The chemical problem at this site on the Exiguobacterium ATP-grasp domain-containing protein is to satisfy a strand's backbone hydrogen bonds while covering a surface that mixes aromatic, aliphatic and charged side chains. Every structure and binding verdict here is computed rather than measured.

The target sequence is MSRENVLIMGVEENWKVMENIKQLKPVSIDIHISSKEGWVRKLFPDFKYFDSFSKKESEEGYISNLIEYCTSQEIGWIIPLSEQEASTLSKHKLKMRKNNVAFITSFDWDKTVLHDSFSVQGNTFTYSFDQIKNAPEGVKVGKIDAYVDYRSSEVICCFMREEYERYQDTVLSYEVFANSILEECVAIIAQRLNIKGSFSFDYQRDSEGMYTITKIECFMTHSTREAIFSDYDFANYLWSNIQGIVLLKESNDKSSFVYRLNEEYFLF

The starting binder, 75 residues long, is SGMEVKKLEIDATDKQLKEAEPELQRIAELLEELRKVPANDRARNHSYIKQISGVIHYAYEKFGVKIDLEIMIKL

A model of the two together, with the target as the first chain:
Amino acid sequence: MSRENVLIMGVEENWKVMENIKQLKPVSIDIHISSKEGWVRKLFPDFKYFDSFSKKESEEGYISNLIEYCTSQEIGWIIPLSEQEASTLSKHKLKMRKNNVAFITSFDWDKTVLHDSFSVQGNTFTYSFDQIKNAPEGVKVGKIDAYVDYRSSEVICCFMREEYERYQDTVLSYEVFANSILEECVAIIAQRLNIKGSFSFDYQRDSEGMYTITKIECFMTHSTREAIFSDYDFANYLWSNIQGIVLLKESNDKSSFVYRLNEEYFLF
Amino acid sequence: SGMEVKKLEIDATDKQLKEAEPELQRIAELLEELRKVPANDRARNHSYIKQISGVIHYAYEKFGVKIDLEIMIKL
Repeated sequence: MSRENVLIMGVEENWKVMENIKQLKPVSIDIHISSKEGWVRKLFPDFKYFDSFSKKESEEGYISNLIEYCTSQEIGWIIPLSEQEASTLSKHKLKMRKNNVAFITSFDWDKTVLHDSFSVQGNTFTYSFDQIKNAPEGVKVGKIDAYVDYRSSEVICCFMREEYERYQDTVLSYEVFANSILEECVAIIAQRLNIKGSFSFDYQRDSEGMYTITKIECFMTHSTREAIFSDYDFANYLWSNIQGIVLLKESNDKSSFVYRLNEEYFLF
Repeated sequence: SGMEVKKLEIDATDKQLKEAEPELQRIAELLEELRKVPANDRARNHSYIKQISGVIHYAYEKFGVKIDLEIMIKL
């Protein structure tokens, strides 16, 4: 009997992304949910819940309870939607695998492998995990969402954009582009963290071609929804991989401008 | 010509939507005009986007309707 069901964890952090995942769910698969917030049940009453959140449990006890739940409910896949859940699962990857539970995105938790810089086509990439709230003038700020096929470990797509206009903390518009330097950067990060599934990172680029990678998230977030709305079918990639389908690399030659409009500001 | 609406989310009650119907219709009309603009005509694209932004803000100020709209112009 195959374990086809799925547990989505950390839903309170990215509940809108869970809606995108649910929309493409195969008919035969049951989705279970875990959340630290009680309001999640009100928004998603039709799911079964994993509720083992005793504050008295050690992390090891929590993982054991999670494995027991997955076994009893025929859950073979976990999709973390928060940093805390993604990191916890990654720390226990070997134990989870031995008990027939996989998670996506899978990655190595130990970020100490990310301290060495690297070069791509004459451009230097460094890492900074300090919060950078304001980019210096002349520095470009961008974001990349990528999907790595779970079985081949190939990067199949990259959604790249750089901010064009900003007002305070709000990005008003951005340019979508393709760039071979950044594609190779994505592949190097994915290899260093052994990433399988969806991930994203922020970068800054100065006028001299120096890149700083400032934030890496190995789970689906609000930025994944941006990719989905831009014709990168990350929810379908996720379900295809869960169902054992190997994805093929997609050509990315799109160029566009995207404008965000809401009630909080005017474009001048 | 390469314009697409990539996200449209509206946060409003049924009463607010009825009160702001002229504004919602105006946004739809402006989007249709924007769809006719060549992608590389930045001045005209920006002009329609500014008008749409103004209507979104007015709908919020007058009726409390919150509209979150993403427009993509393919080059």

Residues numbered above 75 are the target's, and the rest are the binder's unless marked. The binder's second strand and tail pair with the target backbone: L69 with L261, I71 with Y259, I73 with F257 and L75 with S255. Its second helix lays I49, I52 and I56 over L261, while its first strand meets R225, F229 and D231. Each mutant is built from the best design so far, the incumbent.

The binder with I56S/I71L is predicted to underperform the incumbent. Serine gives up the contacts of I56 with L261 and N262, whereas leucine at 71 keeps the backbone bond to Y259. Lost hydrophobic cover is a plausible cause, though the leucine may contribute.

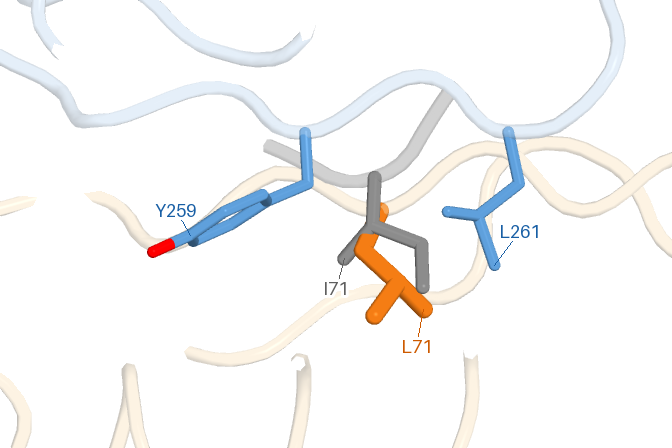
I71L beside Y259 and L261, with the old side chain gray, the new one orange and target residues blue. Each close-up shows one of several predicted models, with close polar atoms joined by dashes; the text goes by what most predictions agree on, which may be fewer bonds.

Relative to the incumbent, S53F/I56V/I71L/I73V greatly weakens the predicted association. No reliable complex emerges, so only the old contacts can guide us. S53 hydrogen-bonds to the L267 backbone, and phenylalanine would replace that hydroxyl with a bulky ring. The valines would also shorten side chains resting on L261 and Y259.

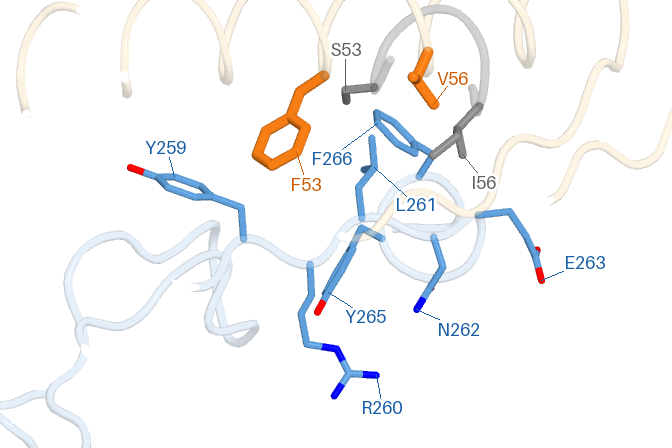
S53F/I56V with the target's L261, N262, E263 and F266.

With E4L/R42S/D68Q/I71P, the binder is expected to hold the target far less strongly. The model cannot place it with confidence. Proline is the chief suspect, since it lacks an amide hydrogen and would disrupt strand pairing with Y259, but R42S also removes the side chain that bonds to Y164.

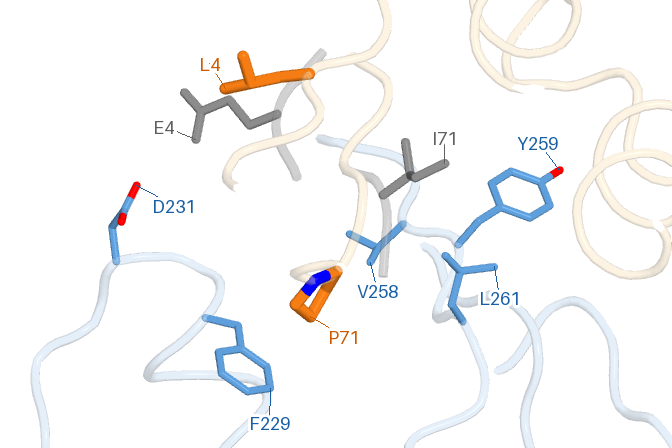
I71P and E4L with the target's Y259, L261, F229 and D231.

With K7L/E9I/S53D/L69Q in place, predicted binding is much weaker than the incumbent's. The bound arrangement is again uncertain. Glutamine would bring a polar group against L261, aspartate would put a charge where serine bonds to the L267 backbone, and E9I forfeits a salt bridge to R225. Any of these could be costly.

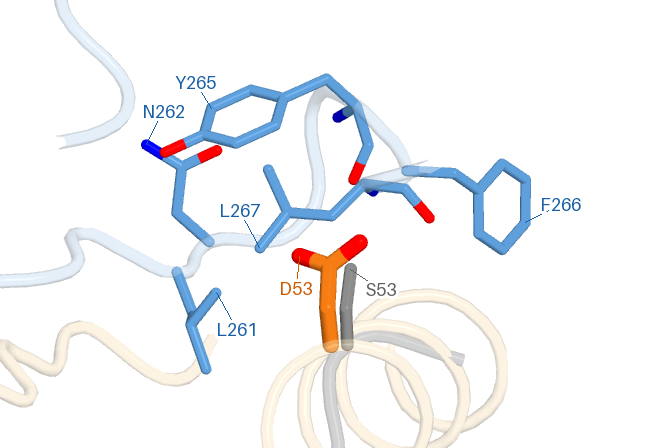
S53D laid onto the earlier design's pose, near the target's L261, F266 and L267.

E4K/H46R likely makes a tighter binder than the incumbent, according to the model. Lysine turns a close approach between two acids, E4 and D231, into a salt bridge. Where H46 only grazes E165 and F268, the longer arginine pairs with E165 and hydrogen-bonds to the F268 backbone. Both plausibly improve the charge match, and both are carried forward.

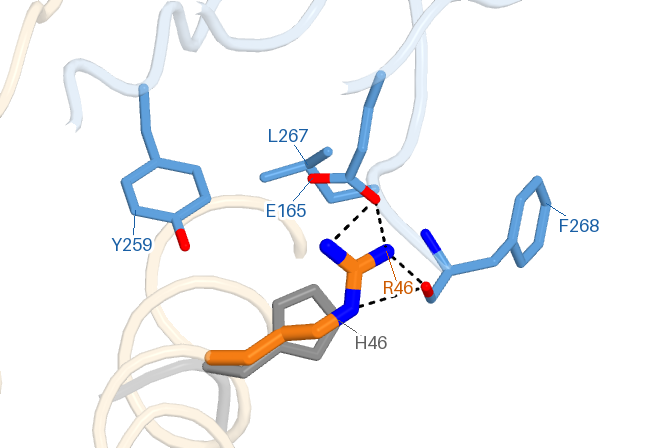
H46R with the target's E165, Y259, L267 and F268.

The I71R/K74R mutant is predicted to fall far short of the incumbent. It has no dependable pose to inspect. K74 only brushes S255 and S256, and arginine preserves its charge, so suspicion falls on I71R, which puts a long, charged side chain in the middle of the paired strand.

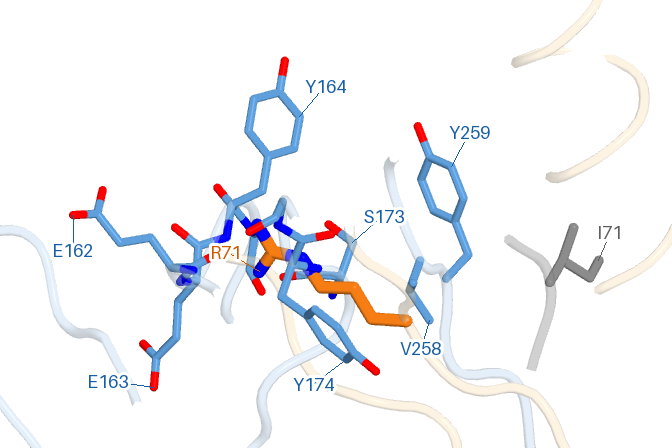
I71R laid onto the earlier design's pose, with target residues including Y164, E165 and Y259.

K4E/L75V weakens the modelled association relative to the incumbent. V75 keeps the backbone bond and packing at S255 and adds contact with F257, but glutamate at 4 trades the D231 salt bridge for neighbouring negative charges. That reversal is the likelier cause, and K4 stays.

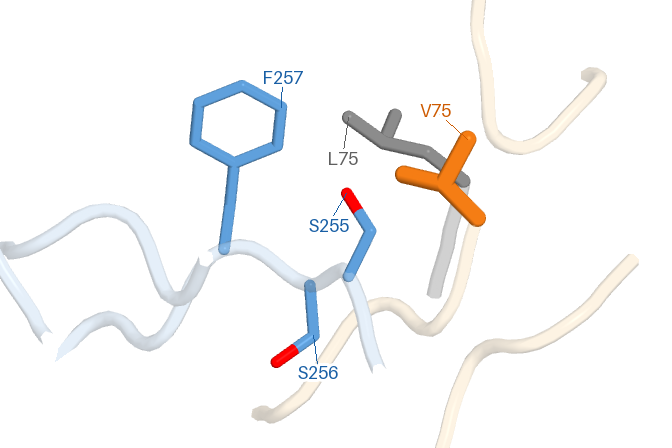
L75V beside the target's S255, S256 and F257.

Given N45Q/I49V, the binder is expected to grip the target more strongly. N45 has no lasting target contact, while glutamine, one methylene longer, reaches Y259. Valine at 49 retains all the isoleucine's partners, Y259, L261 and L267. The added contact may explain the gain, though neither mutation is tested alone, and both join the incumbent.

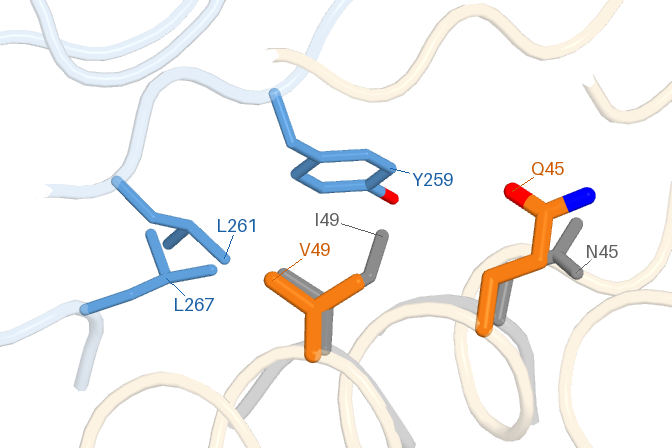
N45Q/I49V with the target's Y259, L261 and L267.

With V49T/I73L, computed binding is weaker than the incumbent's. Leucine at 73 preserves the backbone bond to F257 and the packing against Y259. Threonine at 49 still meets Y259 but loses L261 and L267. It is nearly valine's shape, with a hydroxyl for a methyl, which suggests that this patch needs a nonpolar partner.

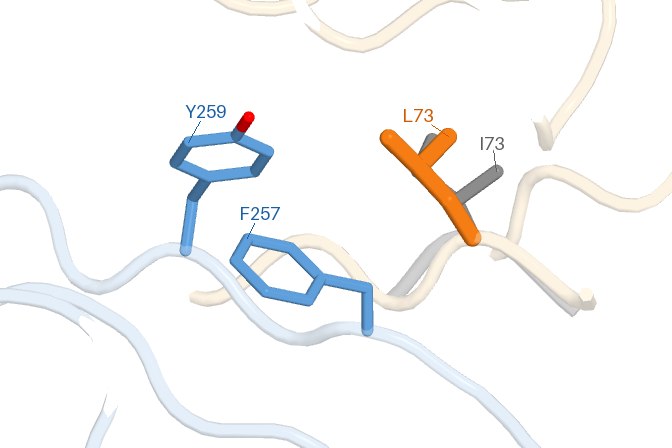
I73L beside the target's F257 and Y259.

I56V/Y60A leaves the binder neither appreciably tighter nor looser in the prediction. Valine keeps N262 but lets go of L261, and alanine still touches E263 as tyrosine does. The ring at 60 therefore looks dispensable, at least in this pairing. Neither mutation is kept.

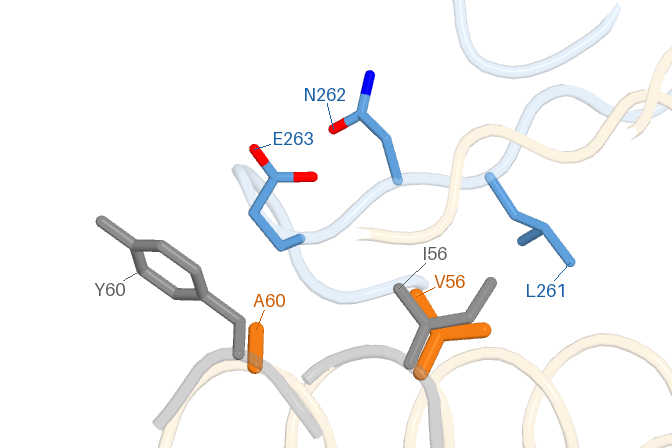
I56V/Y60A with the target's L261, N262 and E263.

The binder with K50M/I56V is predicted to roughly match the incumbent. Methionine settles against F268, where lysine only skims L267, and V56 again loses L261. The effects may cancel or may both be small, and the incumbent stands.

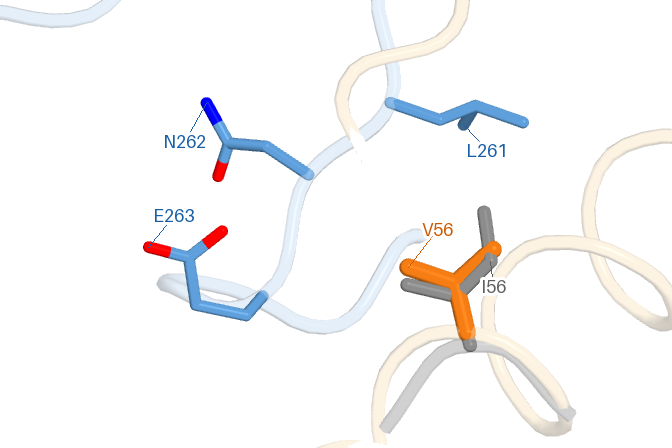
I56V beside the target's L261, N262 and E263.

Relative to the incumbent, K6R/I67T weakens the predicted association. Arginine keeps the lysine's hydrogen bonds to Y174 and S230 and its contact with F229, exchanging packing on S230 for V258. Position 67, previously marginal, gains a backbone hydrogen bond to E263. These contacts do not explain the loss.

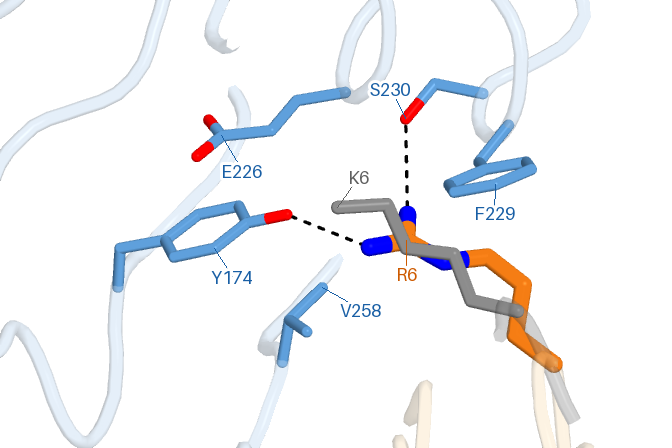
K6R with the target's Y174, F229, S230 and V258.

If the binder takes Q45F/I56T/H57I/E70D, it is expected to bind far less strongly. The pose shifts. F45 still lies on Y259, but T56 leaves L261 and N262, and I57 loses histidine's bond to the E263 backbone and its packing on F266. D70 keeps a salt bridge to R260 and adds one to R225, while approaching the acidic E264. The extra ion pair apparently cannot make up for the helix's lost contacts.

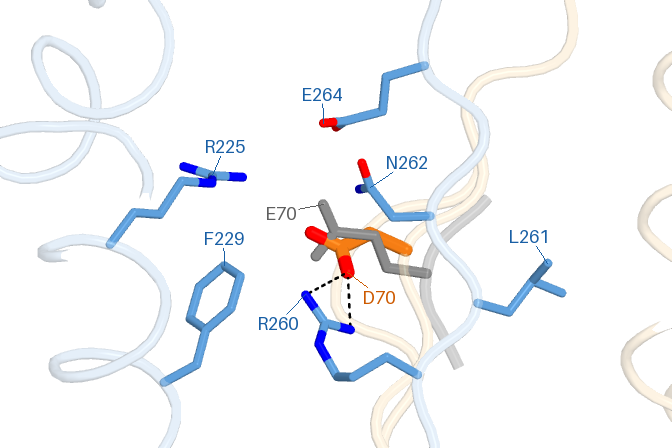
E70D with the target's R225, R260 and E264, the old binder laid onto the new pose.

With K7I/L69I/K74R/L75V in place, predicted binding is stronger than the incumbent's. K7I gives up contact with F229 but removes a positive charge near R225, and R74 forms a salt bridge to D231 that lysine does not. I69 and V75 preserve backbone pairing and packing at L261 and S255. Nearby, K4 gains contacts with F229, while K6 loses its bonds to Y174 and S230 and moves near R225. Better overall electrostatics is a reasonable reading, though the credit cannot be divided, and all four mutations are kept.

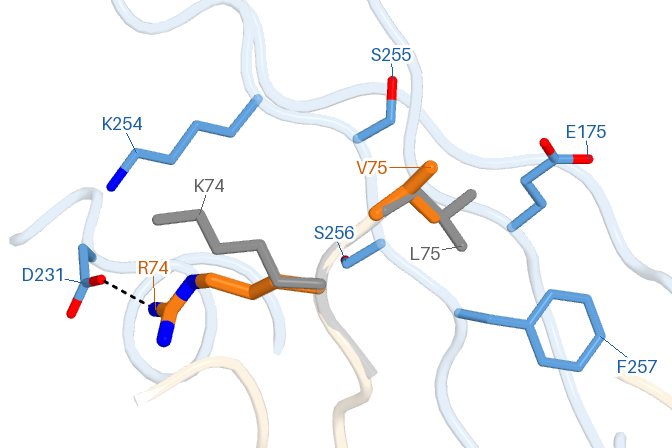
K74R/L75V with the target's D231, S255, S256 and F257.

K6L/I67T/I69K/I71V likely makes a much looser binder than the incumbent, by the model's estimate. L6 still covers F229, but the strand slips out of register, with V71 taking over the backbone bond and packing that I69 makes with L261. R46 and S53 lose their bonds to the F268 and L267 backbone. A charge at hydrophobic position 69 may drive the shift, consistent with the earlier mutant containing L69Q.

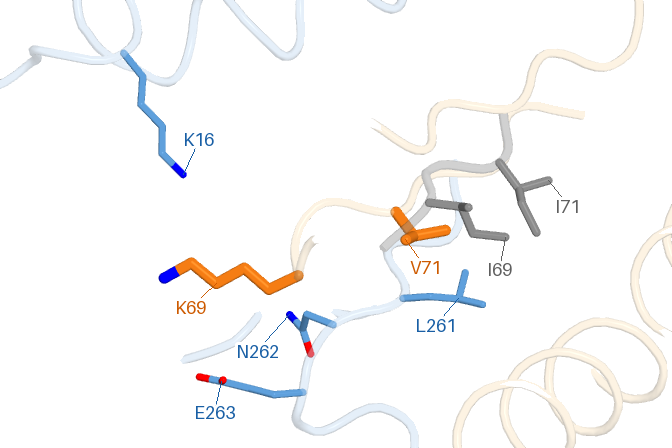
I69K/I71V with the target's K16, L261, N262 and E263, the old binder laid onto the new pose.

The binder with K50L/Y60W/D68S/M72T is predicted to underperform the incumbent. M72 spans F229, S230, S256 and V258, whereas threonine reaches only V258. Serine at 68 loses a salt bridge to R260, leucine at 50 loses F268, and tryptophan at 60 finds no partner beyond E263. Several losses probably add up.

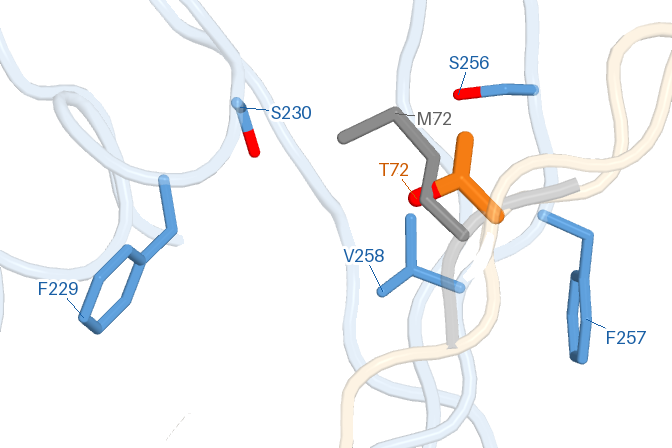
M72T with the target's F229, S230, S256 and V258.

The best design overall carries E4K/K7I/N45Q/H46R/I49V/L69I/K74R/L75V. It is predicted to bind far better than the starting binder, with a confidently modelled interface.

Its sequence is SGMKVKILEIDATDKQLKEAEPELQRIAELLEELRKVPANDRARQRSYVKQISGVIHYAYEKFGVKIDIEIMIRV

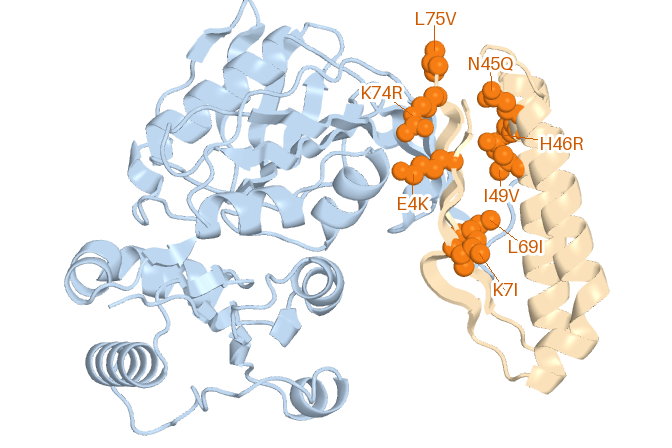
The final complex, target pale blue and binder pale orange, with side chains that differ from the start as orange spheres.

The predictions favor a binder whose positions 69, 71, 73 and 75 pair in register with L261, Y259, F257 and S255. They favor leucine or isoleucine at 69 and isoleucine at 71, where every replacement tried, always alongside other mutations, accompanies a poorer result. Between the pairing positions, a long nonpolar side chain such as M72 appears to suit the surface from F229 to V258.

On the helix, they favor aliphatic side chains at 49, 52 and 56 over L261, with valine sufficient at 49 and tolerated at 56, and glutamine at 45 to reach Y259. Serine at 53 and histidine at 57 supply hydrogen bonds to the backbone of the target's terminal loop. Around this core, the preferred design offers K4 and R74 to D231, R46 to E165 and D68 to R260. The changes the predictions argue against are an acid facing D231, polar residues at 49, 56 or 69, bulk or charge at 53, and proline or arginine at 71.